Reshaping a minibinder against the sigma factor SigW

The binder covered a largely helical surface of the ECF RNA polymerase sigma factor SigW from Pelotomaculum, where hydrophobic side chains lay among arginines and lysines. The second and third helices of this 64-residue minibinder supplied most of the initial contacts. All structures here were modeled, so every effect on binding is a prediction, not a measurement.

Target sequence: MGNKSDQYITLEMISRICSGDITAYEEFVREQWAAAVRTCWLVLRNEYDAEEAAQNAFINLYKCRSQLKDPNKFRVWFYQILLNAARQQWSRRPNTASVPDMEVMDPADKIDQTETRIAVREAMLNLGKQERIALVLRYFCDLTDREAAIVAGWCLGTYKWRLAKARRRLVRKLKDDGQTLKEQFIKE

Starting binder: MLKKWTRKDFKGFKEFYEIVKSGKVSLEDQADVLLSMALHGQLSNLTKEEKKDFKEILKEIENL

This is the structural model for those sequences.
């Protein structure tokens, strides 16, 4: 039942936002807030940083609304703003080796630490930032290779190579029964 | 028409696997859909038979 937003946004709504219609802008923010925060969270792994990044992205969307020349590129343009906000938030982090994933540590997960869901989530979170960005753009933002390369600011070949590397590591983890939590003591 | 399959085209793993068996899903799309389902938590409650089918798809896509 999570398909209410299958129609991401109409060209009419985009035109209203870009021309400064505050009602259209506020409706877009309301409809996309949860997805934007989740996108940032998958990059940042910190709920407060993700919310701040998402808020800054929507502020920048409003400030830059007249810069979009082709409404058909709105989705790519918005994800550029969103990813840039997440990257800015990342660069402000203290220099710590690892961030405990408090969202992974809920009481239910500690009983089922060997399930495939936990293993894939842990494998994604253990990827390097660039590989994690590649996965997020493809599988959570539903962008094509060309769109994702534009959003990330990479040439297409680099995006494809990073996505393939990330996919190979996730496939390996799916085959390994998902016992990733036991490896945390080795890398701390 | 030539279809790009995504996670949203399927209600769950069982429907996905049935269409994979029909030969209508490229290996690249199989990998995309399977990983998207895994990342979105859609593979948490597979039956024993579905887990076997899941492993078969993993074997087919491991060299992409």

Each round made swaps in the binder and was compared with the parent sequence, the best design up to that point. Residues numbered above 64 always belong to the target.

1. Phenylalanine 54 to leucine, with isoleucine 61 to valine, gave a better predicted binder and became the parent sequence. On the third helix, Leu54 gave up the phenylalanine's contact with Leu174, while Val61 still touched Val171. The binder shifted, and its Glu28 paired with Arg167. The smaller side chains may have let it settle differently.

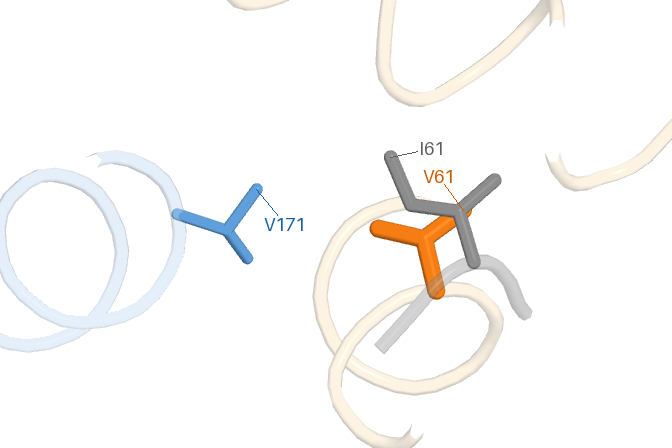
Isoleucine 61 to valine beside Val171, with the old side chain gray, the new one orange and target residues blue. Throughout, dashed lines are the polar contacts of just the one model drawn; the text goes by what most predictions agree on, which may be fewer bonds.

2. Glutamate 62 to glutamine was favored by the calculation and kept. Near the end of the third helix, a salt bridge to the target's Lys175 became a hydrogen bond. The gain may have come from the accompanying shift, in which the binder's Arg7 reached Asp142 and its Ser36 bonded to the backbone of Tyr139.

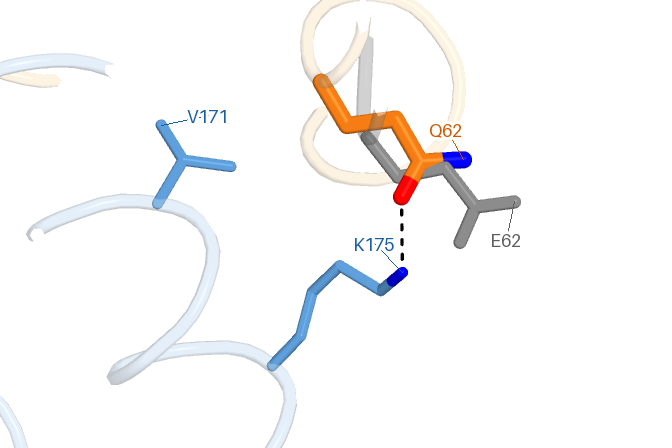
Glutamate 62 to glutamine, with the target's Val171 and Lys175.

3. Serine 44 to aspartate left the prediction essentially unchanged and was not adopted. This loop serine had rested against the target's Arg117. Aspartate hydrogen-bonded to the backbone of Thr116 and Arg117 but lay near the like-charged Glu115, so gains and costs perhaps canceled.

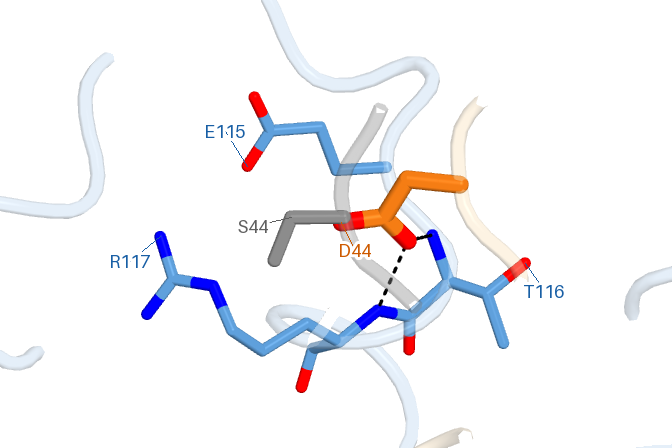
Serine 44 to aspartate, with the target's Glu115, Thr116 and Arg117.

4. Lysine 4 to histidine, lysine 8 to tyrosine, histidine 40 to methionine and lysine 51 to phenylalanine made a much poorer predicted binder. His40 had touched Phe140 and hydrogen-bonded to the backbone there and at Tyr139; methionine, whose side chain cannot donate such bonds, lay against Thr116 and Val120 in a different pose. Position 51 lost its salt bridge to Glu115, and none of the other new residues found a steady partner.

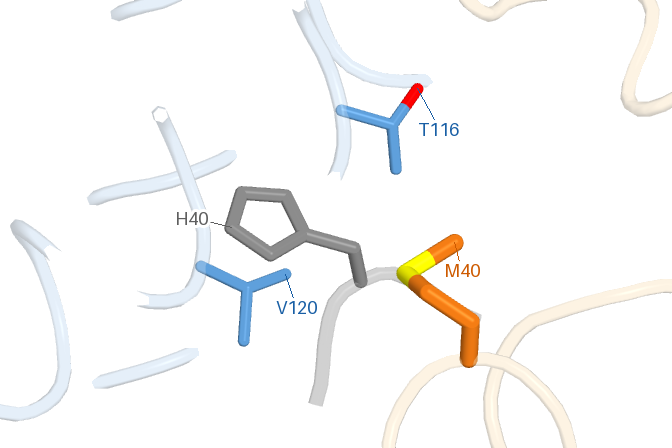
Histidine 40 to methionine near the target's Thr116 and Val120, with the old binder laid onto the new pose.

5. The calculation favored alanine 31 to arginine, leucine 35 to isoleucine, lysine 51 to phenylalanine and lysine 59 to serine, and all were carried forward. On the second helix, Arg31 lay against the target's Arg167 despite their shared charge, and Ile35 kept the leucine's partners. Phe51, unengaged in the previous round, now traded the Glu115 salt bridge for packing on Thr116 and Gly178, while Ser59 only grazed Lys175. Added packing plausibly helped, though no swap was isolated.

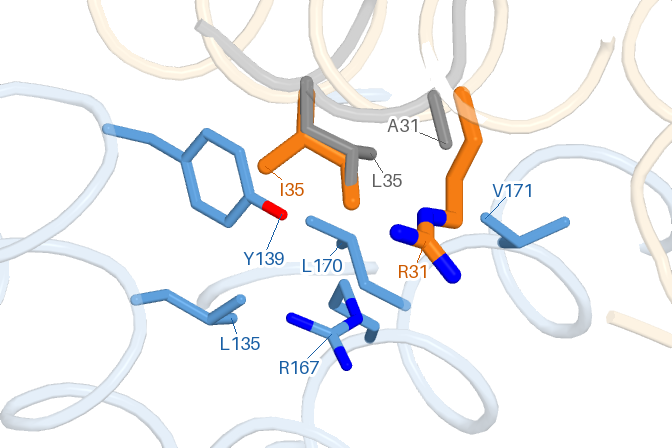
Leucine 35 to isoleucine and alanine 31 to arginine, with the target's Tyr139, Arg167, Leu170 and Val171.

6. Arginine 31 to tryptophan, histidine 40 to glutamate and leucine 58 to isoleucine were strongly disfavored. The original residues had contacted Arg167, Phe140 and the patch around Leu174, respectively. The variant could not be placed reliably on the target, leaving the cause open.

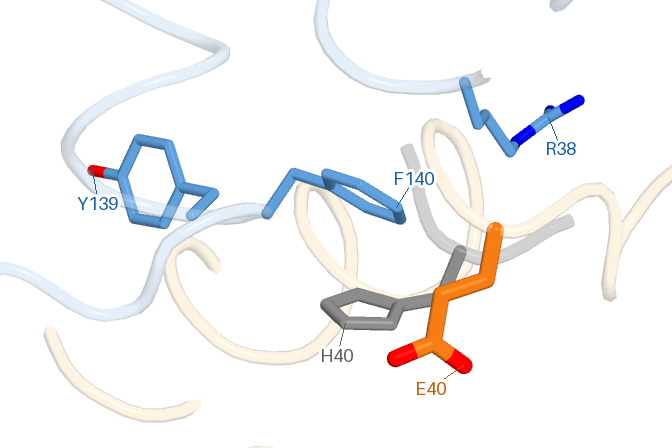
Histidine 40 to glutamate, with the target's Arg38, Tyr139 and Phe140.

7. Serine 44 to aspartate, on the newer parent sequence, was a poorer predicted binder. The serine had been hydrogen-bonding to the target's Asp109, an unsuitable partner for another carboxylate. Aspartate bonded to Thr114 and the Arg117 backbone, and the shifted binder lost the hydrogen bonds from its Ser36 to Tyr139 and from its Leu39 backbone to the target's Arg38.

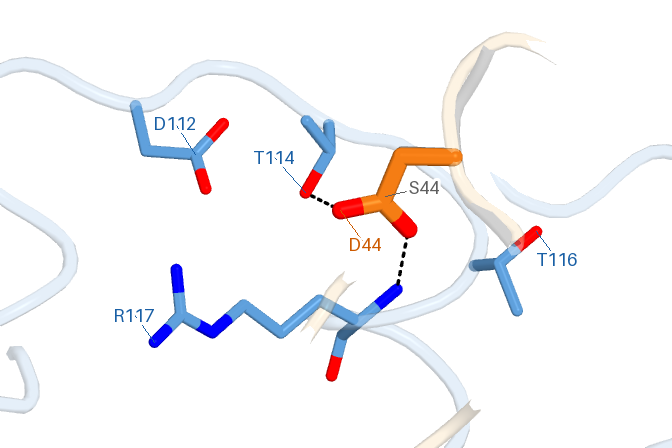
Serine 44 to aspartate near the target's Thr114 and Arg117, with the old binder laid onto the new pose.

8. Leucine 46 to isoleucine, paired with glutamine 62 to glutamate, was disfavored. Glu62 restored the Lys175 salt bridge, but the loop residue at 46 left Thr116, and the binder's Arg31 came away from Arg167 as the pose moved. The lost packing may have outweighed the ion pair.

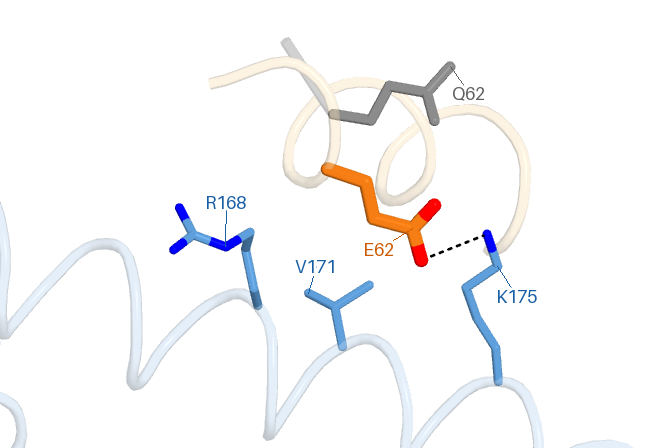
Glutamine 62 to glutamate near the target's Val171 and Lys175, with the old binder laid onto the new pose.

9. Serine 44 to phenylalanine made no appreciable difference to the prediction, and the parent sequence stood. The hydrogen bonds to the target's Asp109 and Thr114 disappeared, and the ring only brushed Thr116 and Arg117. Those bonds were apparently dispensable.

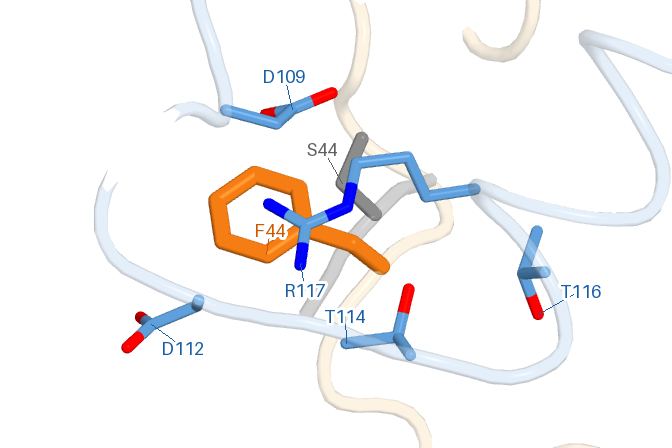
Serine 44 to phenylalanine, with the target's Asp109, Thr114, Thr116 and Arg117.

10. Arginine 31 to lysine, histidine 40 to glutamine, glutamine 42 to serine and valine 61 to isoleucine produced a far poorer predicted binder. Lys31 met Val171 instead of Arg167, while Ile61 scarcely reached Val171. Gln40 bonded to the Tyr139 backbone but lacked the histidine's packing on Phe140, and position 42 stayed unengaged. The damage could not be assigned to one swap.

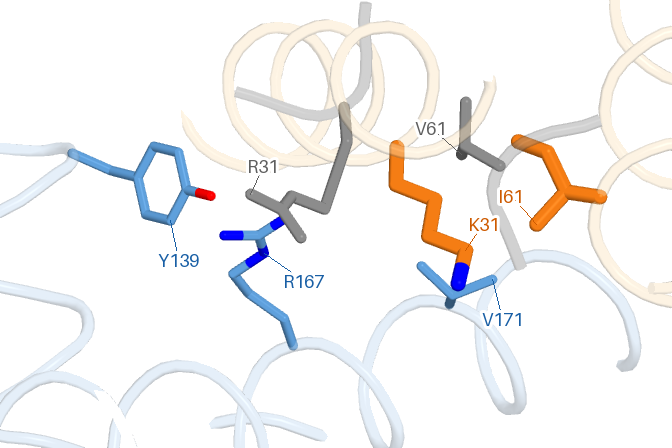
Arginine 31 to lysine and valine 61 to isoleucine, with the target's Tyr139, Arg167 and Val171.

11. Lysine 8 to histidine, with glutamine 62 to tryptophan, was heavily disfavored by the calculation. His8 moved from the edge of Asp142 to the target's Gly2, and Trp62 left Lys175 for Val171. The bulky ring may have driven the shift that broke the binder's Ser36 and Leu39 hydrogen bonds.

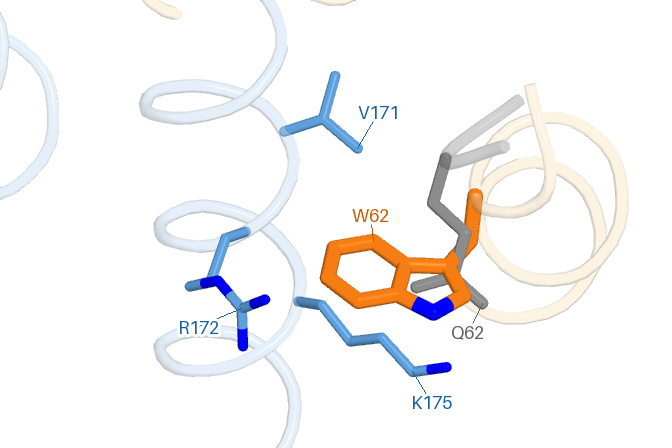
Glutamine 62 to tryptophan, with the target's Val171, Arg172 and Lys175.

12. Arginine 31 to lysine, on its own, was disfavored. Lysine still touched Arg167 and added Val171, but the binder moved, its Ile35 left Leu170, and the same hydrogen bonds went. Charge alone seemed insufficient; arginine's flat guanidinium group, which can stack against another arginine, may have mattered.

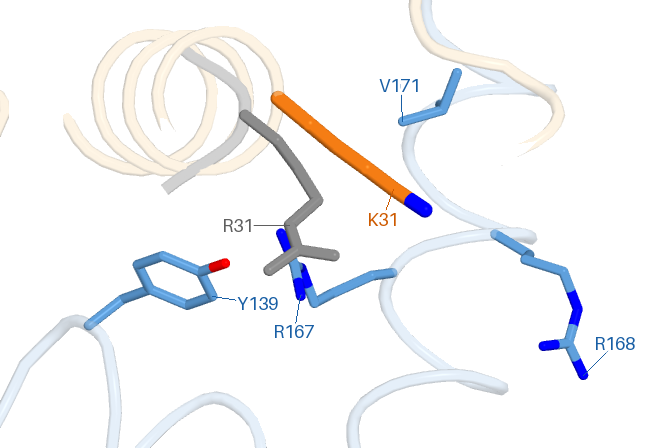
Arginine 31 to lysine, with the target's Tyr139, Arg167 and Val171.

13. Leucine 2 to serine, lysine 55 to leucine and glutamine 62 to glutamate yielded a better predicted binder and the next parent sequence. Position 2 had no lasting contact either way. Lys55 had touched only Gly178, whereas leucine also reached Gln179 and Lys182, and the binder's neighboring Phe51 gained Ile118 and Lys182. Glu62 paired with Lys175, and its backbone bonded to Arg172. Given glutamate's earlier showing, the wider hydrophobic contact was the likelier source of the gain.

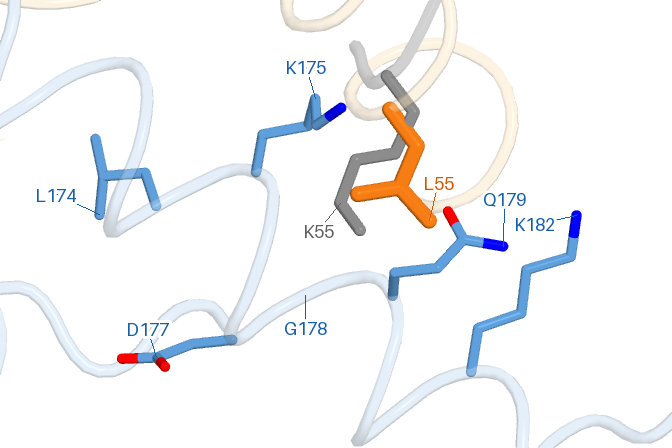
Lysine 55 to leucine, with the target's Gly178, Gln179 and Lys182.

14. With alanine 38 to methionine, leucine 54 to tyrosine and glutamate 62 to aspartate, the prediction stayed about level, so the swaps were dropped. Met38 exchanged Val120 for Ile118, Ala123, Leu170 and Leu174; Tyr54 kept the leucine's contact with Ile118; and Asp62 paired with Arg172 as well as Lys175. Losses elsewhere, including the binder's Ile35 contact with Val171, may have offset these additions.

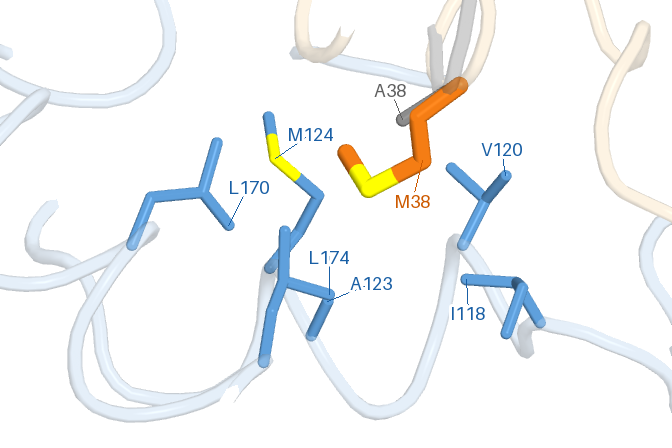
Alanine 38 to methionine, with the target's Ile118, Val120, Ala123, Leu170 and Leu174.

15. Arginine 31 to leucine was a poorer predicted binder. Leucine kept contact with Arg167 without the charge repulsion, and the binder's Glu28 and Asp32 gained salt bridges. Yet the pose slipped, again costing the Ser36 and Leu39 hydrogen bonds. As with lysine, this suggested that arginine helped hold the second helix in place.

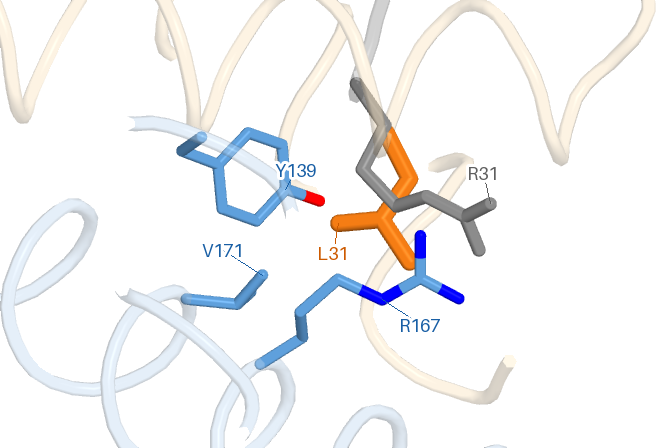
Arginine 31 to leucine, with the target's Tyr139, Arg167 and Val171.

16. Serine 44 to aspartate, on this parent sequence, was disfavored. Serine had sat loosely by the target's Ala108, Asp109, Thr116 and Arg117, and aspartate merely grazed Ile118. These slight contacts explained little, but the binder's Ser36 and Leu39 hydrogen bonds were lost once more.

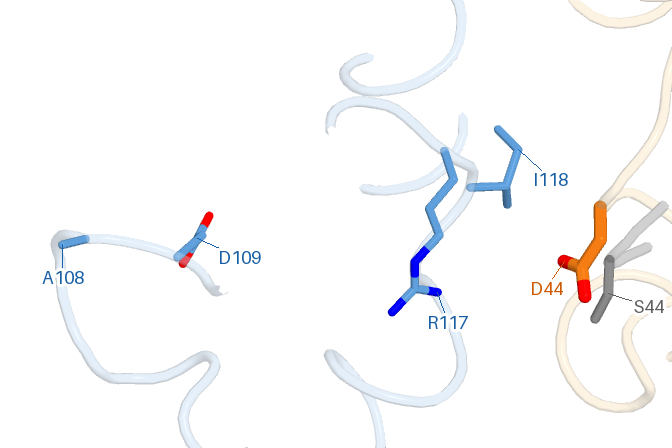
Serine 44 to aspartate, with the target's Ala108, Asp109, Arg117 and Ile118.

The best design came from round 13. It was a far better predicted binder than the start, with a confidently modeled interface.

Final binder: MSKKWTRKDFKGFKEFYEIVKSGKVSLEDQRDVLISMALHGQLSNLTKEEFKDLLEILSEVENL

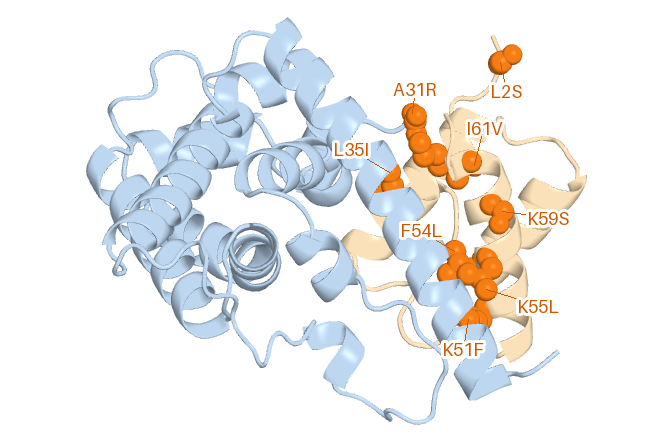
The final complex, with the target pale blue, the binder pale orange and side chains that differ from the start as orange spheres.

Against SigW, the predictions favored hydrophobic packing from two binder helices. On the second, Ile35 and Leu39 covered the target surface around Tyr139, Phe140 and Leu170. On the third, Phe51, Leu54, Leu55 and Leu58 spanned Ile118 and the stretch from Leu174 to Lys182. Binder position 31 preferred arginine to lysine or leucine, and position 62 accommodated glutamine or glutamate beside Lys175.

The calculations argued against aspartate at binder position 44, which never helped, and for keeping His40, although its replacements were tested only alongside other swaps. Extra salt bridges were a poor guide, since the binder's Asp32 gained them in many disfavored variants. Those variants usually lost the hydrogen bonds from Ser36 to the Tyr139 backbone and from the Leu39 backbone to the target's Arg38, so the predictions favored a pose that preserved both.